Biochemist: The target is an aminoglycoside-resistance protein from Salmonella enterica I, possibly just one domain of it, and the binder is a nanobody.

Target sequence: MAQLLKALRYPLDLWQSTADVQGDEYHIVLTLARIWYTLSTGRFTSKDAAADWLLPQLPEEYAATLRAAQREYLGLEQQDWHILLPAVVRFVDFAKAHIPTQFT

Starting nanobody: QVQLQESGGGLVQPGGSLRLSCAASGSTDDLFAMGWYRQPPGKQREWVATITSDGTILYADSVKGRFAISRDNAKNTVYLQMNDLKPEDTAVYYCNALTVRDESWGQGTQVTVSS

Folding the sequences together gives this model.
């Protein structure tokens, strides 16, 4: 579990600036949801199911960003990620502050 | 990109066994986990088992004690040994591979447990 914790949290150190997320916006948002799910539950799930789990727990600003990413991933909607990029950066900062540091 | 090739699905009687295989190829350097999901008829895809690159193994409650995930010496191939199969284990089984930034899915292999 300690080695899994390290592997799950490692990407959080990679995504620090706008340049780190640009071009991979919805993949990064959904990966954060998946990391959050696994650290919170001790289980694995797909990116879209992790988003379903996380959406009711987020303030609406961040829920809107996650919903947009999930809809793009599922092929239900194409998003304009260059317009959404500031919202993605805020989501990343929020997730880094709130994703558990240990398995719960 | 990681490509996944599944095999080993088929038809089996209740109480029987099957072994699924999944080989990963392509950009495998930052894989940290491989695992299995399944989608029963008319239901959502559900997690079954995961093995991490450091050898940690996790199972869904519904398969503990009956299924065993393992990795061979090449470490880019995982297996799912399924024992004591029940009709409710009938599903398309999908291999999944996790990297730091993304996930990859196989095309699925059908497992049918007929009574």
């Amino acid at each position: 579990m300690a080695q899994l914790l390290k592997a799950l949290r490692y990407p959080l150190d990679l995504w620090q600036s706008t340049a780190d997320v640009q071009g991979d916006e919805y993949h990064i948002v959904l990966t954060l949801a998946r990391i959050w799910y696994t650290l919170s539950t001790g289980r694995f799930t797909s990116k879209d199911a992790a988003a379903d789990w996380l959406l009711p727990q987020l303030p609406e600003e961040y829920a809107a960003t996650l919903r947009a990413a999930q809809r793009e991933y599922l092929g239900l909607e194409q998003q304009d990620w260059h317009i959404l990029l500031p919202a993605v950066v805020r989501f990343v900062d929020f997730a880094k502050a709130h994703i558990p540091t240990q398995f719960t | 990109q990681v490509q996944l090739q599944e095999s080993g699905g088929g038809l089996v009687q209740p109480g029987g066994s099957l072994r699924l295989s999944c080989a990963a190829s392509g950009s495998t350097d930052d894989l940290f986990a491989m695992g299995w999901y399944r989608q029963p008829p008319g239901k959502q895809r559900e997690w079954v088992a995961t093995i991490t690159s450091d050898g940690t193994i996790l199972y869904a409650d519904s398969v503990k004690g009956r299924f065993a995930i393992s990795r061979d010496n090449a470490k880019n191939t995982v297996y799912l040994q399924m024992n004591d199969l029940k009709p409710e284990d009938t599903a398309v089984y999908y291999c999944n591979a996790l990297t730091v930034r993304d996930e990859s899915w196989g095309q699925g292999t059908q497992v049918t447990v007929s009574s």

What is the site like?

Structural biologist: It spans several helices and their neighbouring loops, mixing hydrophobic and charged side chains. All structures and binding effects here are computed, not measured. Residues are numbered sequentially along each chain, without an antibody numbering scheme.

Biochemist: We begin with D54N. The binder's Asp54, in CDR2, rests against target Gln3. What is the predicted consequence?

Structural biologist: Reduced binding. Asn54 keeps that contact and adds a hydrogen bond to Gln3, while binder Glu103 gains a salt bridge with target Arg34. These contacts don't explain the decline.

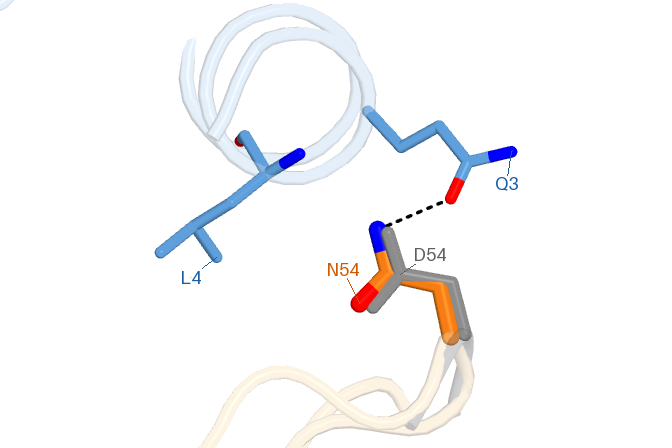
D54N near target Gln3 and Leu4, with the old side chain gray, the new one orange and target residues blue. In every panel, a dashed line is a polar contact in that particular model; the text follows the consensus of the predictions, so the two can differ.

Biochemist: In CDR3, the binder's Leu98 lies against target Arg34 and Phe44. Is L98P expected to bind worse?

Structural biologist: Yes, much worse, with no reliable binding geometry. Proline lacks a backbone NH and restricts the chain, so it may distort the base of the loop.

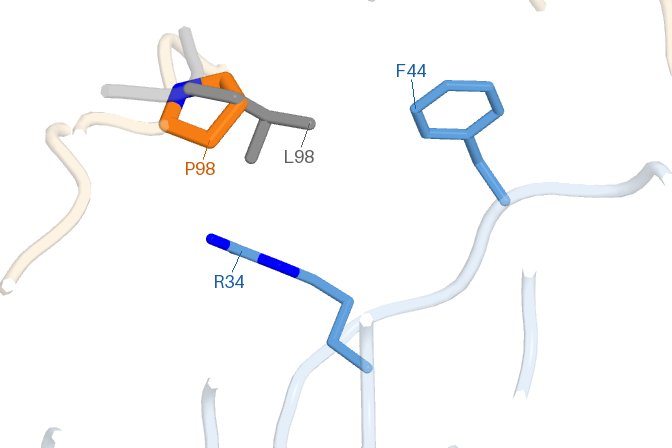
L98P with target Arg34 and Phe44.

Biochemist: The binder's Glu103, in CDR3, touches target Lys47 and hydrogen-bonds to Tyr73. Which should bind more tightly, E103T or the current lead?

Structural biologist: The lead, by a wide predicted margin. The variant has no dependable placement. Threonine is short and neutral, probably a poor substitute for a long acid beside a lysine.

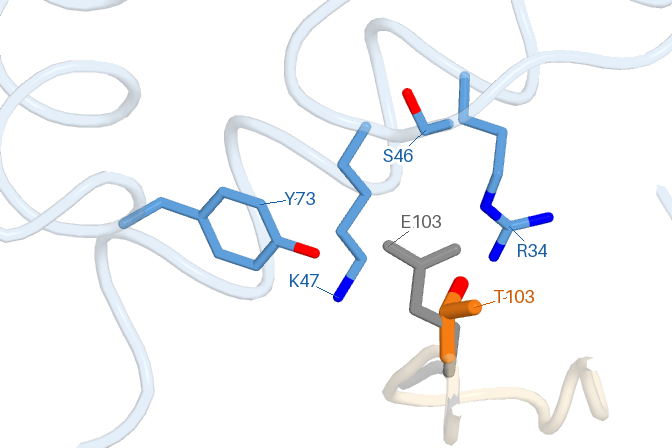
E103T overlaid on the earlier pose, with target Arg34, Lys47 and Tyr73.

Biochemist: Binder Leu58, in CDR2, contacts target Phe44. Binder Arg101, in CDR3, lies against target Trp15 and pairs with Asp24. With L58M+R101N, would predicted binding stay the same?

Structural biologist: No, it would decrease. Met58 touches target Gly42 and Phe44, and Asn101 makes a backbone hydrogen bond to Lys47. Binder Val100 picks up Trp15, but the Asp24 salt bridge goes, as does one between binder Asp61 and target Arg43. Those losses may matter, though neither mutation can be blamed individually.

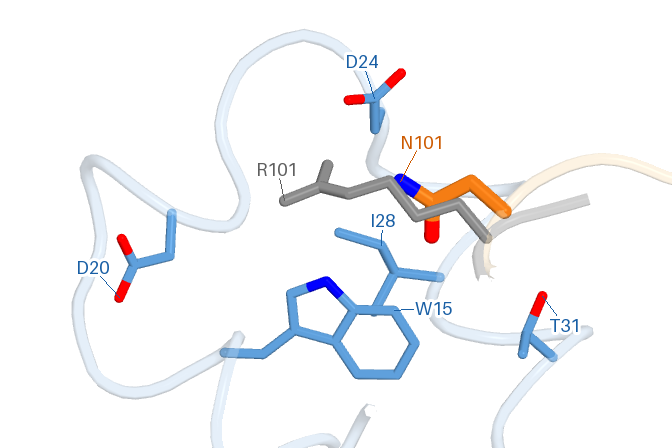
R101N with target Trp15, Asp20 and Asp24.

Biochemist: L58A+R101N replaces the same two residues, which meet target Phe44, Trp15 and Asp24. True or false: the model makes this a weaker binder.

Structural biologist: True, far weaker, and its position is uncertain. It differs from the previous candidate only at binder position 58, which suggests that alanine is too small to cover Phe44.

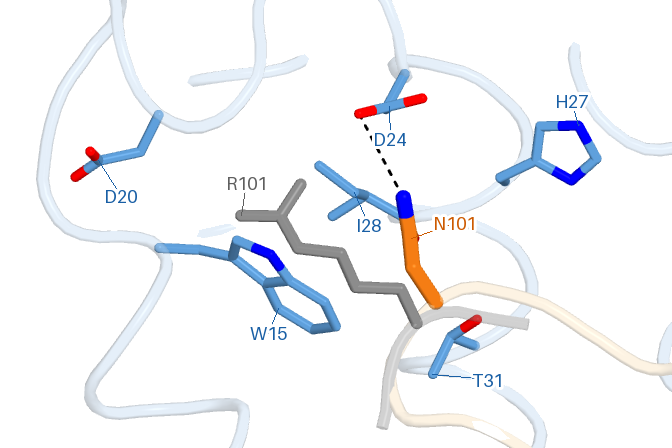
R101N with target Trp15, Asp24 and His27.

Biochemist: The binder's Thr56, in CDR2, only grazes target Met1. If we make T56V, do we lose predicted affinity?

Structural biologist: No, it is about the same. Val56 brushes target Leu4, and binder Glu103 gains a salt bridge with target Arg34. A swap of similar size at the rim plausibly matters little. We keep the starting design.

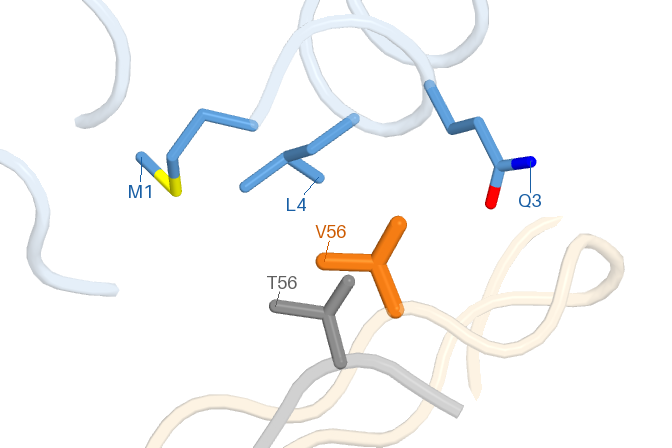
T56V with target Met1, Gln3 and Leu4.

Biochemist: T56I+E103L changes that rim threonine and the glutamate that meets target Lys47 and Tyr73. How would you summarise the prediction?

Structural biologist: Greatly reduced binding, without a trustworthy complex. Leucine can neither complement Lys47's charge nor hydrogen-bond to Tyr73. Given E103T, I suspect that loss, but Ile56 is not tested alone.

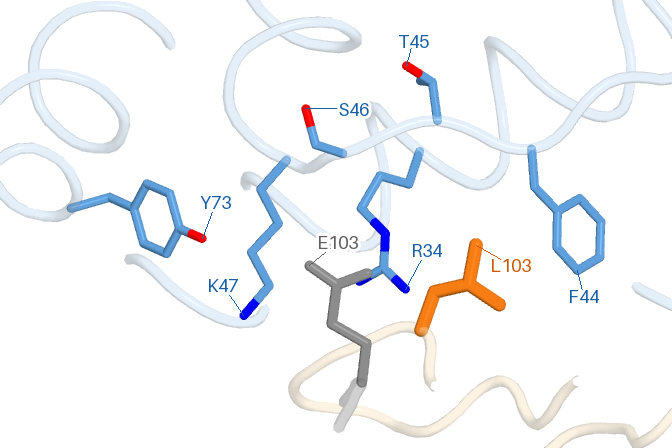
E103L with target Arg34, Lys47 and Tyr73.

Biochemist: R101F replaces the binder arginine that meets target Trp15 and Asp24. Is it predicted to bind worse?

Structural biologist: No, about equally. Phe101 nestles against target Trp15, His27 and Ile28, with a backbone hydrogen bond to Lys47. Binder Thr99 and Val100 add backbone hydrogen bonds to target Arg34, and Val100 another to Thr31. These gains may offset the lost salt bridge. The lead keeps arginine.

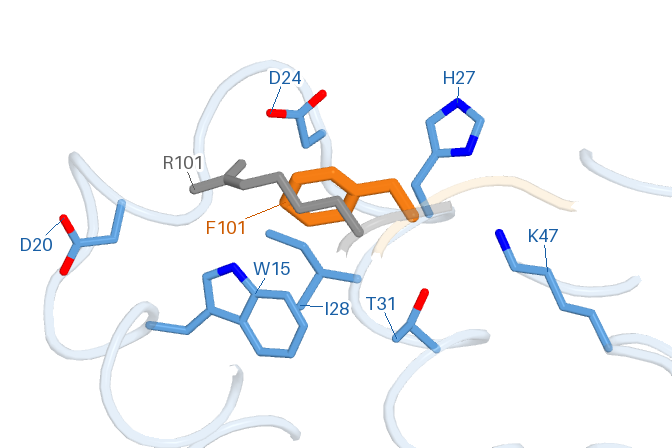
R101F with target Trp15, Asp24, His27 and Ile28.

Biochemist: L58Y replaces the binder leucine beside target Phe44. Does the model favor this candidate or the current lead?

Structural biologist: The lead. The variant is predicted to be weaker and cannot be placed with confidence. Its hydroxyl might suit this greasy patch poorly, but that is conjecture.

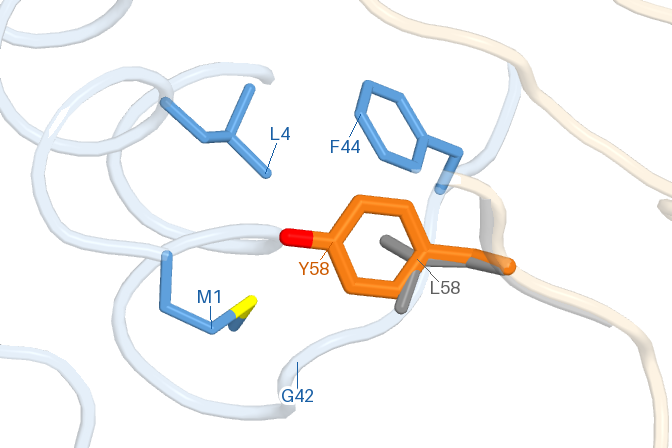
L58Y overlaid on the earlier pose, with target Met1, Leu4 and Phe44.

Biochemist: The binder's Asp102, in CDR3, forms a salt bridge with target Lys47. With D102G alone, would predicted binding hold steady?

Structural biologist: No, it would fall sharply, and no convincing arrangement emerges. Glycine removes the charge and may also loosen the loop.

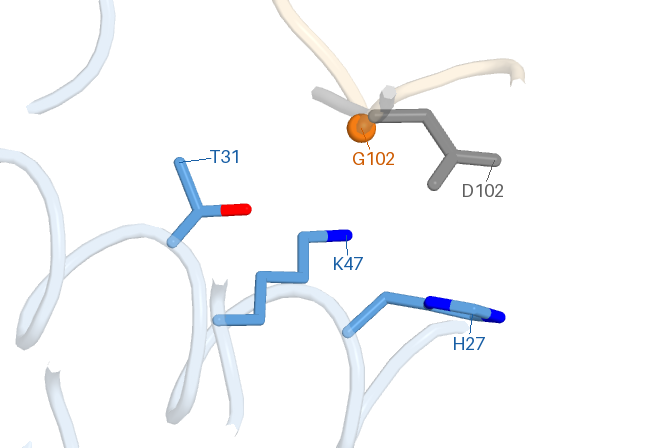
D102G with target His27, Thr31 and Lys47.

Biochemist: The binder's Thr50, in CDR2, sits against target Phe44. True or false: T50L is expected to weaken binding.

Structural biologist: True, severely, and the docking becomes unreliable. Leucine is more hydrophobic but also larger, and there may be no room for it.

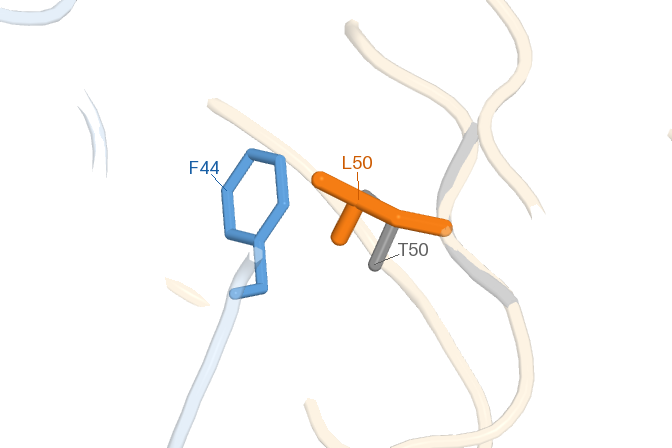
T50L overlaid on the earlier pose, with target Phe44.

Biochemist: Binder Phe32, in CDR1, touches target Ala7 and Leu8, while binder Val100, in CDR3, touches Tyr10 and Pro11. Does F32Y+V100P cost predicted affinity?

Structural biologist: No, we gain it, and this becomes the current lead. Tyr32 keeps both contacts and adds target Leu4. Pro100 keeps valine's partners, although binder Arg101 loses its salt bridge with target Asp24. Broader packing or a stiffer CDR3 could be responsible; the two mutations cannot be separated.

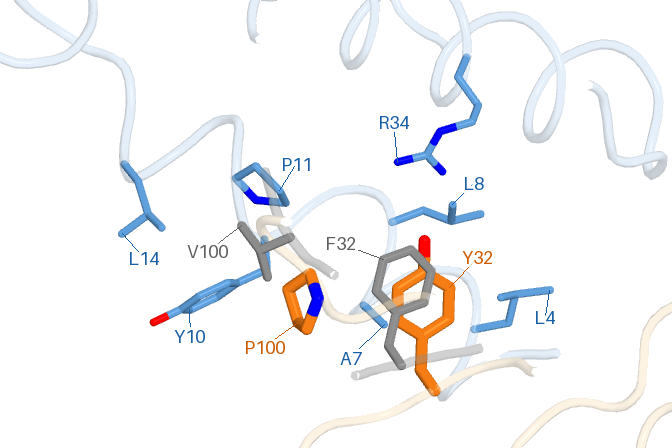
F32Y+V100P with target Leu4, Ala7, Leu8, Tyr10 and Pro11.

Biochemist: In this lead, binder Leu98 contacts target Phe44, and binder Glu103 forms salt bridges with Arg34 and Lys47. What is the forecast for L98V+E103D?

Structural biologist: Much reduced binding, with no well-defined complex. Both side chains get shorter and may fall short of their partners. Keeping a negative charge at position 103 is not enough for this pair.

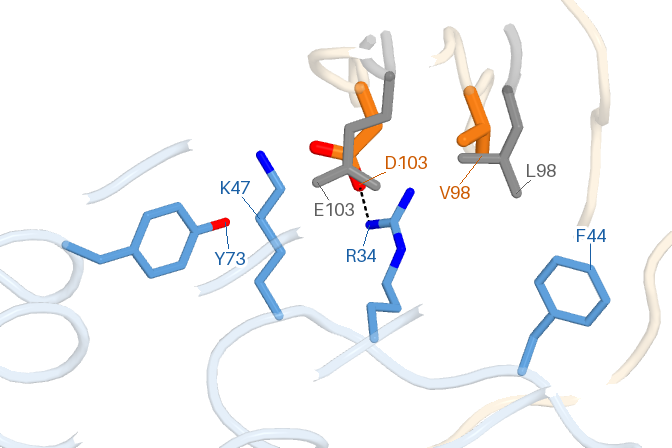
L98V+E103D with target Arg34, Phe44, Lys47 and Tyr73.

Biochemist: Binder Leu58 still touches target Phe44. Should we expect L58F to bind worse?

Structural biologist: No, it is predicted to bind better and becomes the current lead. Phe58 reaches target Met1 and Leu4 as well as Phe44, so a broad nonpolar ring seems to suit this patch. Tyrosine's hydroxyl may explain its different result, though it was tried in an earlier lead.

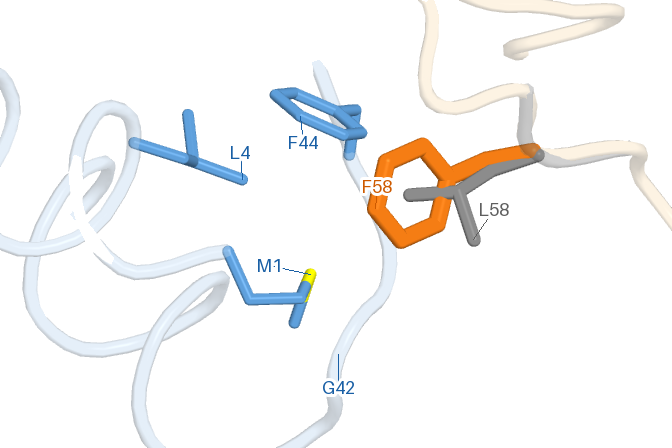
L58F with target Met1, Leu4 and Phe44.

Biochemist: Next door, binder Tyr59 makes only glancing contact with target Arg43. Which is modelled to bind more tightly, Y59T or the current lead?

Structural biologist: Neither; they look equivalent. Thr59 has no persistent target contact, so the ring probably contributes little to the interface. The lead is unchanged.

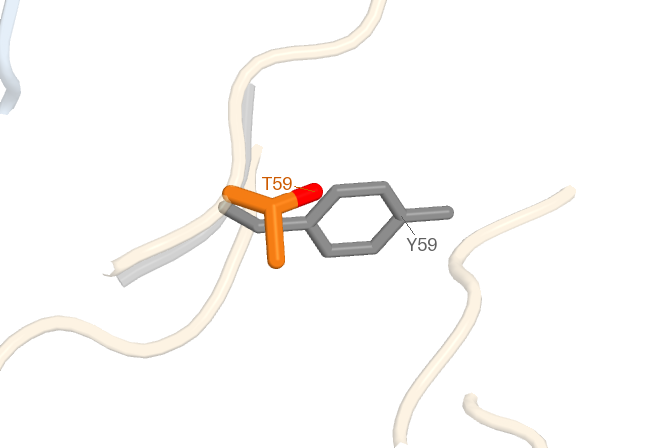
Y59T, with no target residue close enough to be drawn.

Biochemist: Binder Tyr32 lies along target Leu4, Ala7 and Leu8. If Y32L were the only difference, would predicted binding remain the same?

Structural biologist: No, it would drop steeply, leaving the binding mode unclear. Phenylalanine and tyrosine both fit here, so the helix surface probably calls for a large, flat ring.

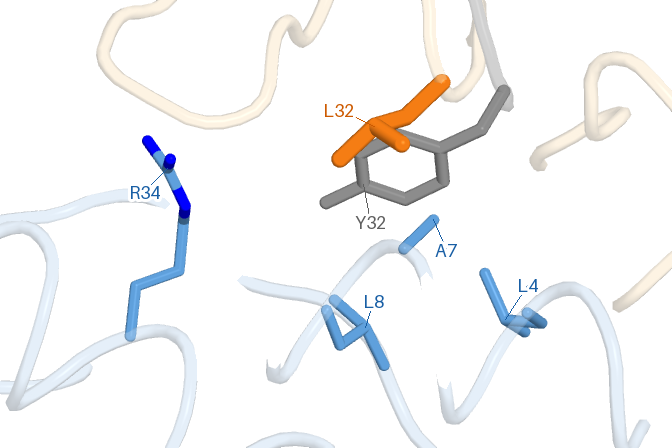
Y32L with target Leu4, Ala7 and Leu8.

Biochemist: Binder Phe58 covers target Met1, Leu4 and Phe44, and binder Pro100 meets Tyr10 and Pro11. True or false: F58V+P100F lowers predicted affinity.

Structural biologist: True. Val58 merely skims target Gly42, while Phe100 touches Ala7 and Tyr10 but loses Pro11. The shrunken contact at 58 is a plausible cause, though the change at 100 may contribute.

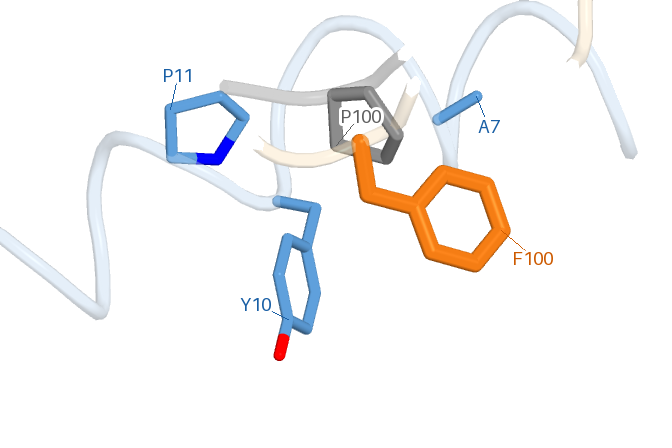
P100F with target Ala7, Tyr10 and Pro11.

Biochemist: Binder Leu98 rests on target Phe44. If we make L98E, does the model have us losing affinity?

Structural biologist: No, it predicts a large gain, and this becomes the current lead. Glu98 forms salt bridges with target Arg34 and Lys47, and the binder shifts. Its Tyr32 leaves target Leu4 and Ala7 for Tyr10 and Pro11, and hydrogen-bonds to the Leu8 backbone. Its Tyr37 loses a hydrogen bond to the backbone of target Thr45. Glutamate probably helps by satisfying two positive charges, which leucine, valine and proline cannot do.

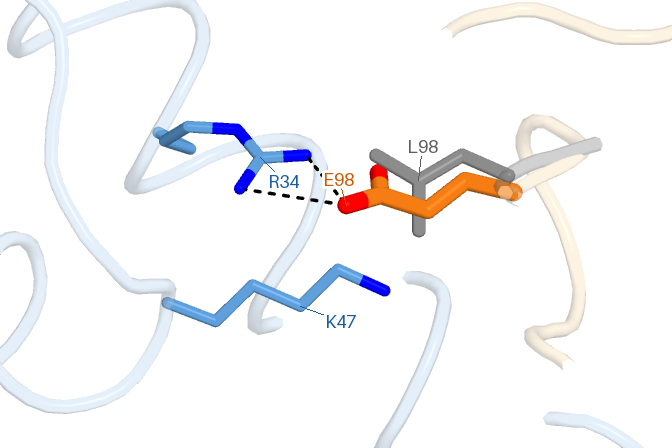
L98E with target Arg34 and Lys47, the old binder overlaid on the new pose.

Biochemist: Binder Thr50 still meets target Phe44. What is the predicted effect of T50L in this lead?

Structural biologist: Reduced binding. Leu50 touches Phe44, but binder Tyr37 loses contact with target Ser46, and binder Phe58 with target Arg43. The extra bulk may push that target loop away, consistent with the earlier result.

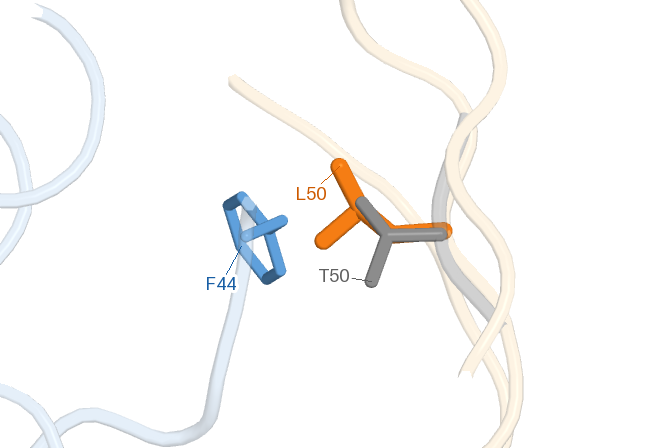
T50L with target Phe44.

Biochemist: Which design comes out best overall?

Structural biologist: The one carrying F32Y+L58F+L98E+V100P. It is predicted to bind far better than the start, with a confidently modelled interface.

Final sequence: QVQLQESGGGLVQPGGSLRLSCAASGSTDDLYAMGWYRQPPGKQREWVATITSDGTIFYADSVKGRFAISRDNAKNTVYLQMNDLKPEDTAVYYCNAETPRDESWGQGTQVTVSS

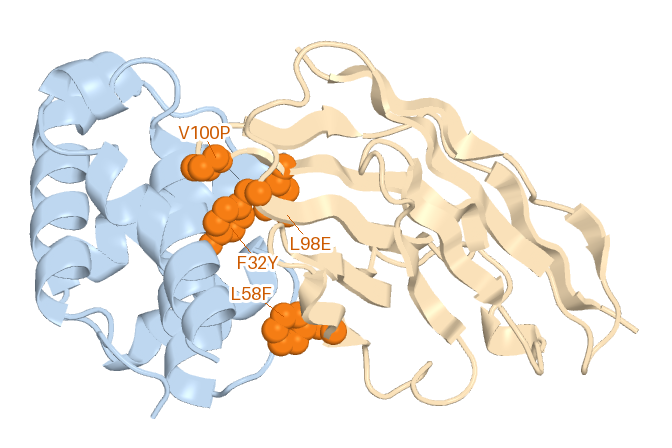
The whole final complex, with the target pale blue, the binder pale orange and side chains that differ from the start as orange spheres.

Biochemist: So what does this target want from a binder?

Structural biologist: The predictions favor long acidic side chains facing its basic patch. Binder Glu98 pairs with target Arg34 and Lys47, while binder Glu103 pairs with Lys47 and hydrogen-bonds to Tyr73.

They also favor aromatic rings on the hydrophobic surfaces: binder Tyr32 against target Leu8, Tyr10 and Pro11, and binder Phe58 against Leu4 and Phe44. The compact Thr50 and framework Trp47 help cover that target phenylalanine. Binder Pro100 fits against target Tyr10, Pro11, Leu14 and Trp15, though its own benefit is never isolated. In the final model, binder Asp61 and Arg101 form salt bridges with target Arg43 and Asp24, respectively.

There is some latitude at binder positions 56, 59 and 101, where valine, threonine and phenylalanine are each tolerated. The predictions argue against leucine at 32 or 50, asparagine at 54, tyrosine or a small residue at 58, proline at 98, glycine at 102, and giving up the glutamate at 103.